# Exploring an antibody interface with a SUMO-like domain

The target is a Rad60/SUMO-like domain-containing protein from Paramecium.

Target sequence: MSIKEIPIILVCKQKEKTYNVQVNIESSIEDLIIELHPLLQPGNQQQIVLHFGNMILNSKKQFKDYNIVKGSIIDIIIYTHGGIFLN

Starting antibody Fv (H: marks heavy-chain residues, L: light-chain residues and no prefix the target's, each numbered sequentially along its chain): VH: QVQLQQSGPGLVKPSQTLSLTCGISGDSVSNTRTFWNWLRQSPSRGLEWLGRTSYQSSWSNDYAVSMKSRITINPDTSRNQFSLQLNSVTPEDTAVYYCARREVIVILTEPRDPTVWGRGTLVTVSS VL: QSVLTQPPSASGTPGQRVTISCSGSSSNIGDNTVNWYQQVPGKPPKLLIYYDDNRASGVSDRFSGSKSGTSASLAISGLQSEDEADYYCEALDDSLNGYVFGGGTKLTVL

Co-folded model of the target and the binder:
């Protein structure tokens, strides 16, 4: 069991915002997205997604499930759904 | 507003179990973005972190190495509280005991108060 | 003895700047962030500075934190009588897998 906390940097180029964030490595990606919602205020057809390099971070995974370390830069991408993506 | 209400006996005899409870209002003990901590403070030892409980995908506990053999921290979702049990106490366990809420994720570029402490409970270990 | 080392006392006069040091090691301050707490008699500790240099909500900008290597510092500018209190540093310690505190510094405002 680890209680390790690491500093990371979140960059949202679309909103011209940068956040310094301290996370516990066992935190879920979803929990960070929840914390970002009041700050980025996405619309009803928008979704906050986190990217680490070329990788989309799965909301149900934890930070420790990725090679995210102290000082890692994570991109915040706000996706706009232009329509239905259902089958 | 999150508030912490501590309860438990103030006097415990040596070799017995110290038991304290921290009630929570304004948050849930099962909040995945919160750590629920116990700490203590005494003139001889100063401030000490004892351990915490948290719910991520399941309940997990982290205990200070020095306390690990004697300590248990238990959440109680039905009463929205968490407890401390410390076994086999000695007079060296006499202290003011605090519960505290800490945020799991802190966005540093925004104004925050990531830690809330209870008022403290003096527990004296004496014959 | 406390894991983090603080001077047991500090003093200053109103309007002065006072600093309180906190010395640790590579397993705590060197790898992890430092929090600072203020404690007045009869009350629990109150968070002042979190993660090295961020002020908690409602804390005056007269308070600032800094960190270099394995040491941290709390600075209080424009010293006021209500600043008279005990001050503690805290950091996660990797080898102990838990939080550790300094012994506290009693600040007296002369």
């Amino acid at each position: 069991m680890s209680i390790k906390e690491i500093p990371i940097i979140l960059v949202c180029k679309q909103k011209e915002k940068t956040y310094n964030v301290q996370v516990n490595i066992e935190s879920s990606i979803e929990d960070l997205i929840i914390e970002l919602h009041p700050l980025l205020q996405p619309g009803n057809q928008q979704q906050i997604v986190l990217h680490f390099g070329n990788m989309i971070l799965n909301s149900k995974k934890q930070f420790k499930d990725y090679n995210i370390v102290k000082g890692s830069i994570i991109d915040i991408i706000i996706y706009t759904h232009g329509g239905i993506f259902l089958n | 507003q999150v508030q912490l209400q501590q309860s438990g006996p103030g006097l415990v005899k040596p070799s017995q179990t110290l038991s304290l409870t921290c009630g929570i209002s304004g948050d849930s003990v099962s909040n995945t973005r919160t750590f629920w901590n116990w700490l203590r403070q005494s003139p001889s030892r100063g401030l000490e972190w004892l351990g915490r409980t948290s719910y991520q995908s399941s309940w997990s506990n982290d205990y200070a190495v020095s306390m690990k053999s004697r300590i248990t921290i238990n959440p109680d979702t039905s009463r929205n509280q968490f407890s401390l049990q410390l076994n086999s106490v000695t007079p060296e366990d006499t202290a003011v005991y605090y519960c505290a809420r800490r945020e799991v994720i802190v966005i540093l570029t925004e104004p925050r108060d990531p830690t809330v402490w209870g008022r403290g409970t003096l527990v004296t270990v004496s014959s | 003895q406390s894991v983090l080392t603080q001077p047991p006392s500090a003093s200053g006069t109103p309007g002065q700047r006072v600093t309180i040091s906190c010395s640790g090691s590579s397993s705590n301050i060197g790898d992890n962030t430092v929090n600072w707490y203020q404690q007045v008699p009869g009350k629990p500790p109150k968070l002042l500075i979190y993660y090295d240099d961020n002020r908690a909500s409602g804390v005056s900008d007269r308070f600032s934190g800094s960190k270099s290597g394995t040491s941290a510092s709390l600075a209080i500018s424009g010293l006021q009588s209500e600043d008279e209190a005990d001050y503690y540093c805290e950091a996660l310690d990797d080898s102990l897998n838990g939080y550790v505190f300094g012994g506290g510094t009693k600040l007296t405002v002369l």

All structures and binding effects here are computed predictions, not experimental findings.

## CDR-H3 and its neighbours

The first variant combines H:Ile105Val and H:Thr109Ala in CDR-H3 with L:Leu92Phe in CDR-L3, and it scores far below the starting design. Originally, H:Ile105 nestles among Val23, Ser27, Asp31, Leu32 and Glu35, H:Thr109 rests on Tyr19, and L:Leu92 meets Ile3 and Lys4. The variant cannot be placed reliably on the target, and no single replacement can be blamed.

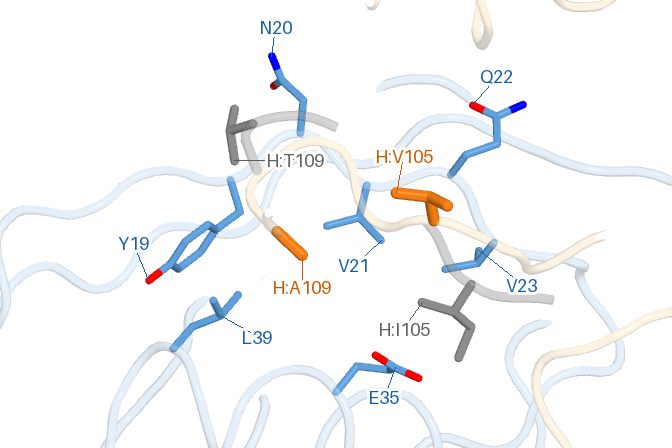
H:Ile105Val and H:Thr109Ala overlaid on the earlier pose near Tyr19, Val23 and Glu35, with old side chains gray, new ones orange and target residues blue. In every panel, a dashed line is a polar contact in that particular model; the discussion ignores those that don't recur across predictions.

With H:Val104Tyr in CDR-H3, the modelled interface deteriorates. Tyrosine keeps valine's backbone hydrogen bond with Asn24 and adds packing against Asn24 and Ser27. The contacts do not explain the decline, though the ring may be awkward to accommodate.

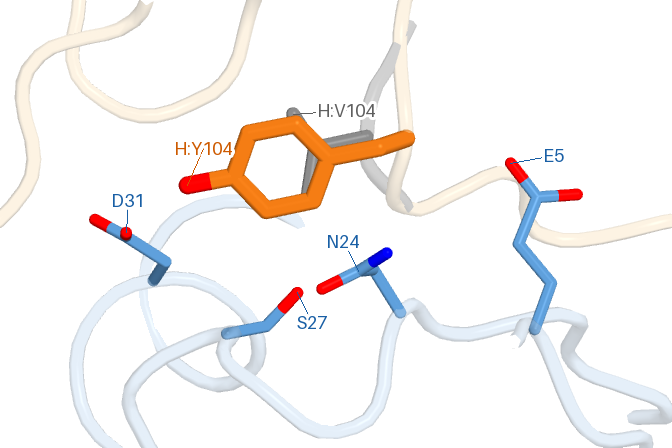
H:Val104Tyr near Asn24, Ser27 and Asp31.

Further along the loop, H:Leu108Gly ranks lower than the starting design. Leucine lies against Asn20 and forms a backbone hydrogen bond with it, whereas glycine makes no lasting contact and the antibody binds in a different predicted pose. Glycine's flexibility may leave the loop less able to hold its shape.

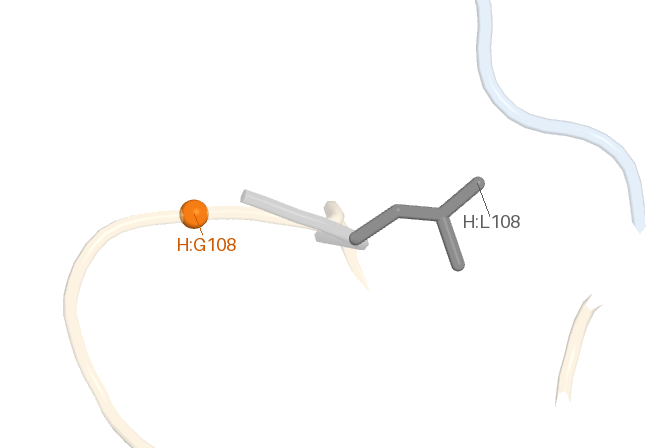
H:Leu108Gly with the old binder overlaid on the new pose, and no target residue near enough to draw.

Combining H:Phe35Tyr in CDR-H1, H:Ile105Pro in CDR-H3 and L:Asn97Ser in CDR-L3 is predicted to be strongly deleterious. H:Phe35 had packed against Asn24 and L:Asn97 had grazed the target's first three residues, but no dependable pose now emerges. Proline is a plausible culprit, since it removes the well-packed isoleucine and constrains the backbone, although its effect is not isolated.

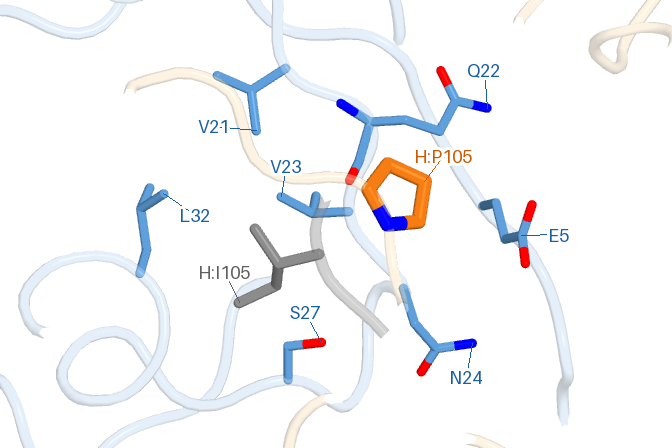
H:Ile105Pro overlaid on the earlier pose near Val23, Ser27 and Leu32.

## Around the target's N-terminus and strand edge

H:Ser60Arg, in CDR-H2, is predicted to improve binding. Serine has no steady partner, but arginine reaches far enough to form a salt bridge with Glu26, pack against it and Met1, and hydrogen-bond to the Ser2 backbone. L:Asn97 also gains a hydrogen bond to the Ile3 backbone, while H:Thr109 loses its packing on Tyr19. A long, positive side chain seems well matched to this acidic loop and the nearby backbone. This becomes the best design so far.

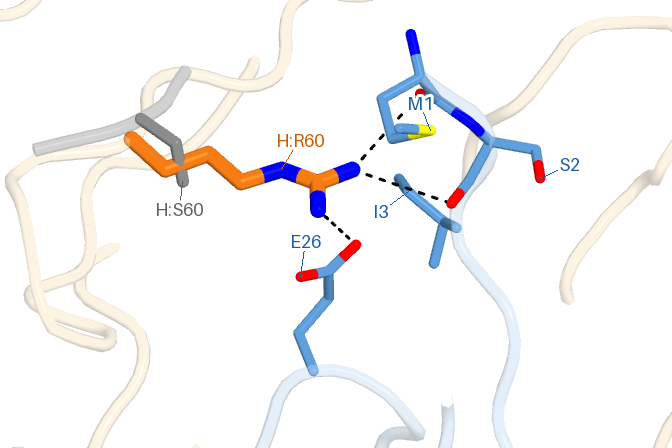
H:Ser60Arg with Met1, Ser2, Ile3 and Glu26.

On that background, H:Phe35Tyr alone is predicted to be neutral. The ring still packs against Asn24, and the new hydroxyl adds a hydrogen bond to it, perhaps only repaying the cost of shedding water. Phenylalanine stays.

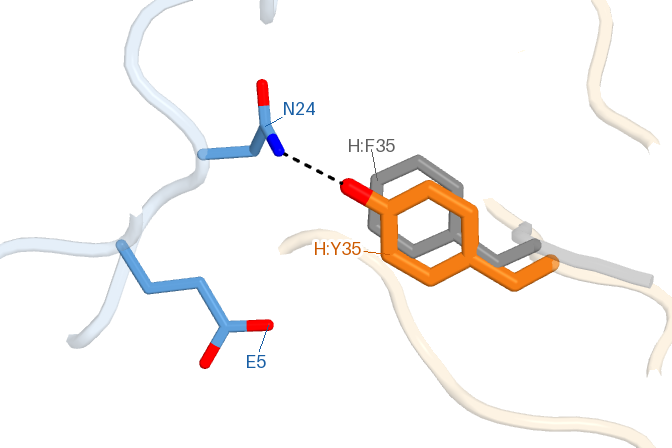
H:Phe35Tyr beside Glu5 and Asn24.

The H:Ile105His variant ranks far lower than the best design so far. Histidine still touches Val23, Asp31 and Leu32 and hydrogen-bonds to Ser27, but no longer packs against Glu35. A flat, polar ring probably fits poorly where a branched hydrocarbon sat between the target's strand and helix.

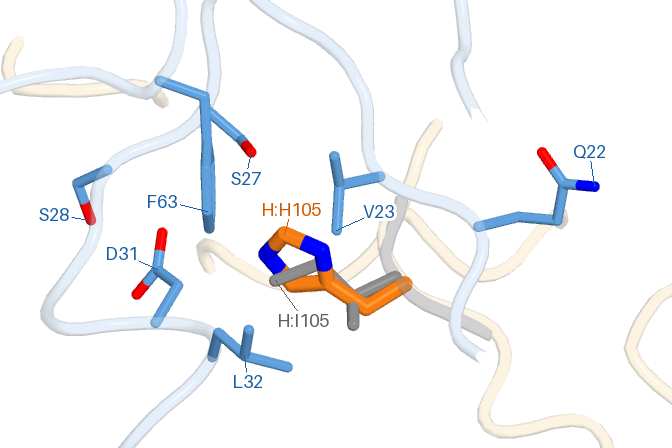
H:Ile105His among Val23, Ser27, Asp31 and Leu32.

In CDR-L3, L:Asn97Ile is predicted to impair binding. Asparagine hydrogen-bonds to the backbone of Met1 and Ile3 and packs against Ser2; isoleucine merely rests on Met1. Exposed backbone likely needs a polar partner, and new contacts elsewhere, with Tyr19 and Gln22, do not compensate.

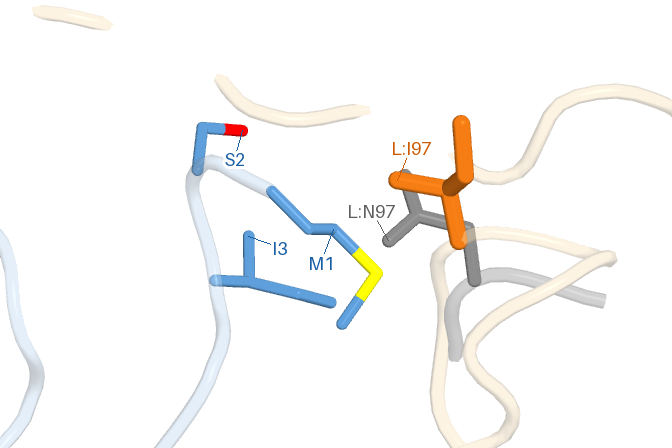
L:Asn97Ile beside Met1, Ser2 and Ile3.

Back in CDR-H3, the modelled interface deteriorates sharply with H:Val106Ala. The backbone hydrogen bond with Gln22 survives, and H:Arg60's lost packing against Glu26 hardly explains so large a drop. Valine favors an extended backbone, so it may help the loop pair with the target's strand.

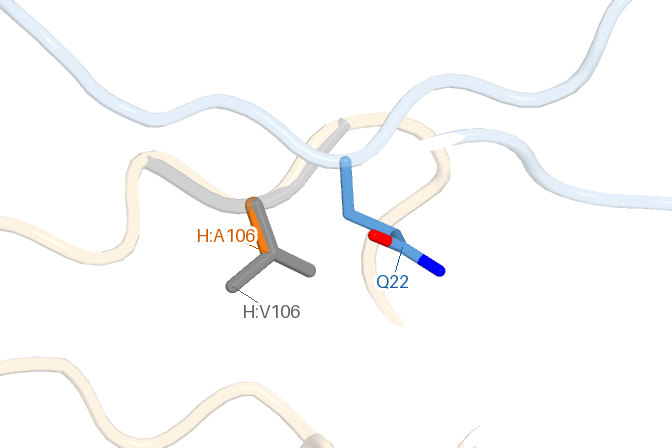
H:Val106Ala beside Gln22.

A variant carrying H:Leu108Ser and H:Arg112Ile in CDR-H3, along with L:Leu92Val, scores far below the best design so far. Serine keeps the backbone bond with Asn20 but not the packing, and valine still meets Ile3. Uncharged isoleucine gives up arginine's salt bridge with Glu35, and L:Tyr99 loses its hydrogen bond to Glu5. These losses at acidic residues may matter, but the three replacements cannot be separated.

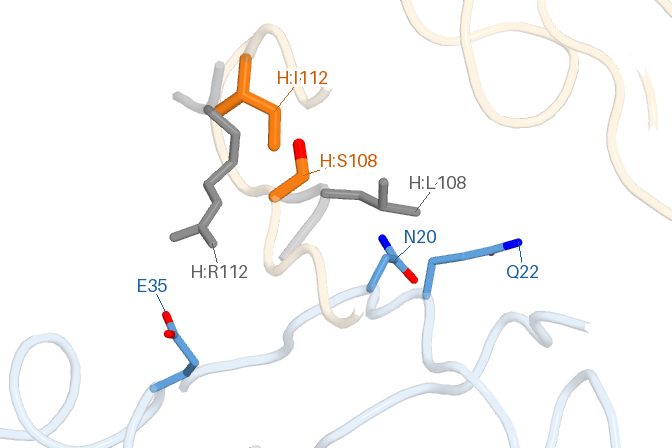
H:Leu108Ser and H:Arg112Ile with Asn20, Gln22 and Glu35.

With H:Leu108Pro, the modelled interface improves, giving a new best design so far. Proline only grazes Asn20, giving up leucine's packing and backbone hydrogen bond. Meanwhile, H:Thr109 settles against Tyr19 and Leu39 and H:Arg52 gains a salt bridge with Glu5, though H:Ile105 slips from Ser27. Set beside the glycine result, this suggests that loop shape matters more here than direct contact, with proline's ring steadying a useful conformation.

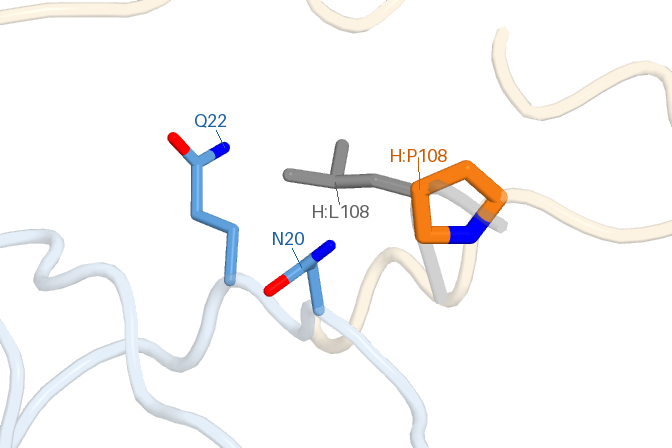
H:Leu108Pro near Asn20 and Gln22.

## The helix face and the patch around Glu5

Together, H:Asn31Ser in CDR-H1, H:Glu110Lys in CDR-H3 and L:Thr33Ser in CDR-L1 are predicted to be beneficial. Heavy-chain position 31 has no steady contact before or after, and L:Ser33 preserves threonine's hydrogen bond to Gln22. Where glutamate had no lasting partner, H:Lys110 forms a salt bridge with Glu35 and lies against Leu39. H:Ile105 regains Ser27, while the H:Arg52 salt bridge and some packing on Tyr19 and Leu39 disappear. Reversing the charge beside an acidic helix is the likeliest source of the gain, though it is not tested alone. All three carry forward.

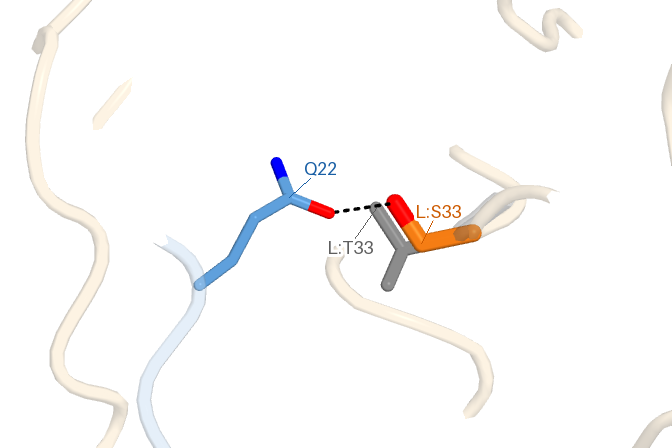
L:Thr33Ser beside Gln22.

The combination of H:Thr109Val with the CDR-L3 replacements L:Gly98Pro and L:Tyr99Val ranks far lower. Beforehand, H:Thr109 only brushes Tyr19 and Leu39 and L:Gly98 brushes Ile3, while L:Tyr99 packs against Glu5 and hydrogen-bonds to it. The variant has no reliable pose. Losing the tyrosine or stiffening CDR-L3 could each contribute.

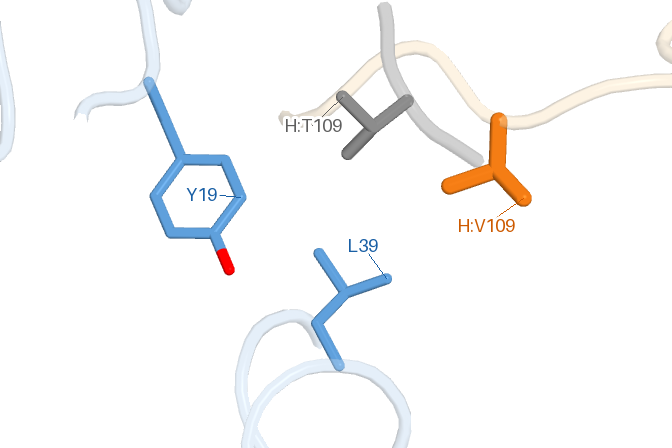
H:Thr109Val near Tyr19 and Leu39.

H:Thr32Arg, in CDR-H1, scores below the best design so far. Threonine's hydrogen bond to Asp31 gives way to a salt bridge and packing, but neighbouring H:Arg33 loses its own packing on that residue. Two adjacent arginines may compete for space, offsetting the favorable charge.

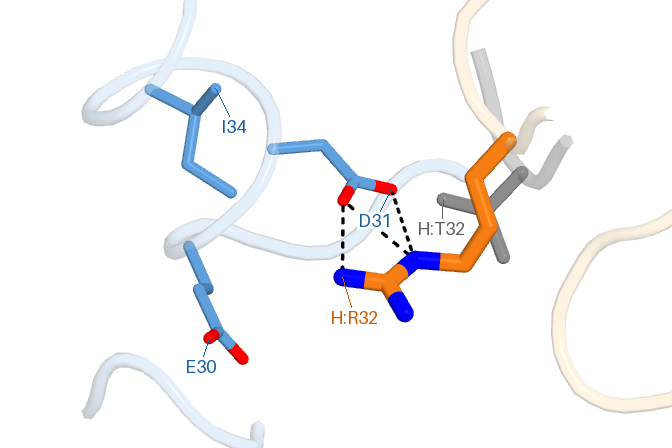
H:Thr32Arg near Glu30, Asp31 and Ile34.

Introducing H:Gln56Lys in CDR-H2 with H:Val104Glu and H:Ile105Leu is predicted to impair binding severely. Glutamine had only skimmed Glu26 and Ser27, and lysine now forms a salt bridge with Asp31. H:Glu104 engages Asn24 and Ser27 more closely than valine did, but brings its negative charge near Asp31. H:Leu105 keeps isoleucine's contacts except Glu35. The H:Val106 backbone bond and H:Lys110 salt bridge both vanish, suggesting that repulsion, altered shape or both shift CDR-H3.

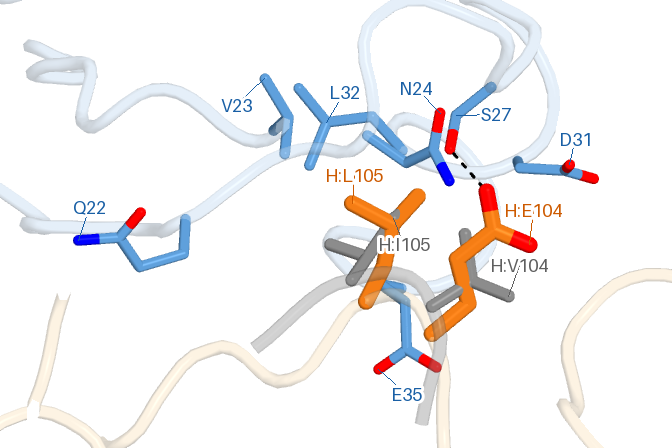
H:Ile105Leu and H:Val104Glu near Asn24, Ser27, Asp31 and Leu32.

With L:Tyr99Met alone, the modelled interface deteriorates markedly. Methionine loses both the hydrogen bond and the packing with Glu5 and just grazes Ile3. H:Arg33 and H:Phe35 also lose packing, although H:Ile107 gains some. Tyrosine's ring and hydroxyl may therefore help position the whole antibody.

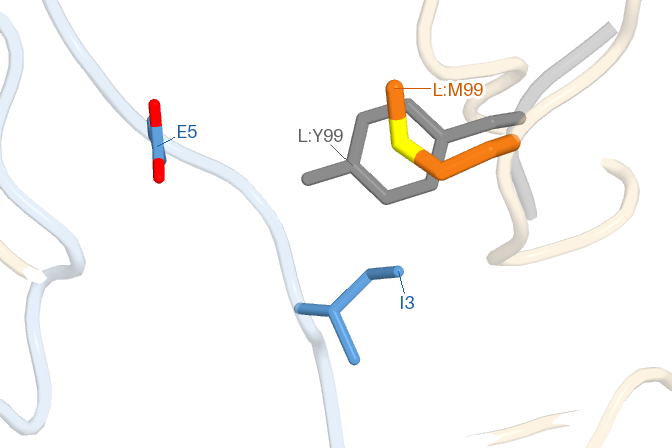
L:Tyr99Met beside Ile3 and Glu5.

A variant that makes the reversion H:Arg60Ser and adds H:Ile105Ser and H:Ile107Val in CDR-H3 scores far below the best design so far. It removes the arginine that reaches Glu26, puts a small polar group at position 105, and shortens the isoleucine lying against Val21, Glu35 and Leu39. No trustworthy pose results, plausibly because several anchors weaken at once.

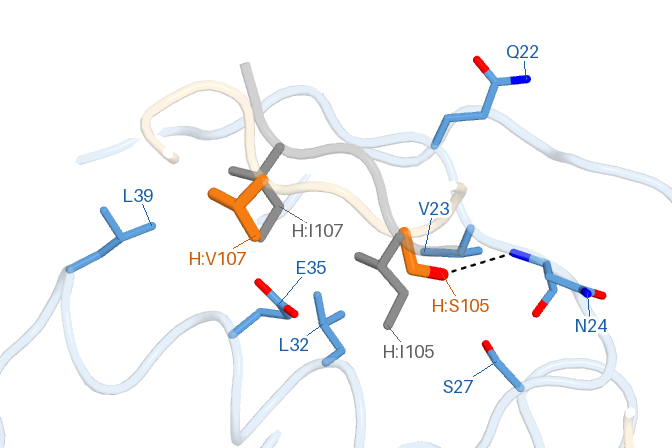
H:Ile105Ser and H:Ile107Val overlaid on the earlier pose near Val23, Leu32, Glu35 and Leu39.

## The complete interface

The best design overall carries H:Asn31Ser, H:Ser60Arg, H:Leu108Pro, H:Glu110Lys and L:Thr33Ser. It ranks far higher than the starting design, and its interface is predicted with confidence.

Final sequence: VH: QVQLQQSGPGLVKPSQTLSLTCGISGDSVSSTRTFWNWLRQSPSRGLEWLGRTSYQSSWRNDYAVSMKSRITINPDTSRNQFSLQLNSVTPEDTAVYYCARREVIVIPTKPRDPTVWGRGTLVTVSS VL: QSVLTQPPSASGTPGQRVTISCSGSSSNIGDNSVNWYQQVPGKPPKLLIYYDDNRASGVSDRFSGSKSGTSASLAISGLQSEDEADYYCEALDDSLNGYVFGGGTKLTVL

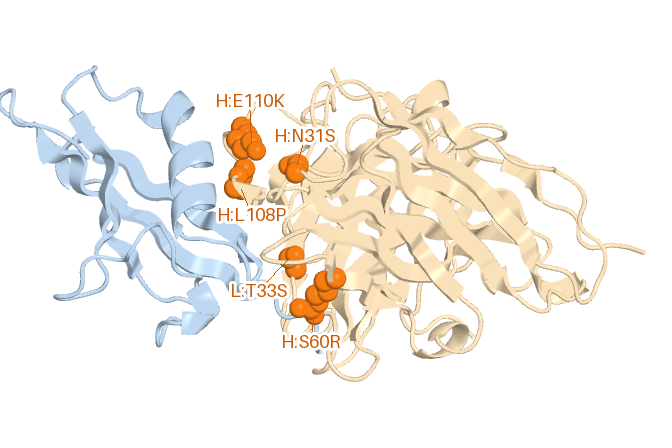
The whole final complex, with the target pale blue, the binder pale orange and side chains that differ from the start as orange spheres.

The predictions favor a CDR-H3 that pairs with the target's strand and lays branched hydrophobic side chains between that strand and the helix. H:Ile105 covers Val23 and Leu32, and every variant replacing it ranks far lower, though only histidine is tested alone. H:Ile107 covers Val21 and Leu39. Valine is preferred at H:104 and H:106, and proline at H:108, probably for their effects on loop shape.

Around this core, the models favor positive side chains that reach acidic residues: H:Arg60 for Glu26, and H:Arg33 and H:Lys110 for Glu35. The N-terminal region suits polar partners, with L:Asn97 bonding to its backbone and L:Tyr99 to Glu5. Asn24 accepts either phenylalanine or tyrosine at H:35.

The predictions argue against glycine at H:108, alanine at H:106, tyrosine at H:104, and nonpolar substitutes for L:Asn97 or L:Tyr99. Negative charge near Asp31 is also suspect. Even so, the small H:Thr32 serves Asp31 better than arginine does, so a new salt bridge appears most useful where it leaves neighbouring contacts undisturbed.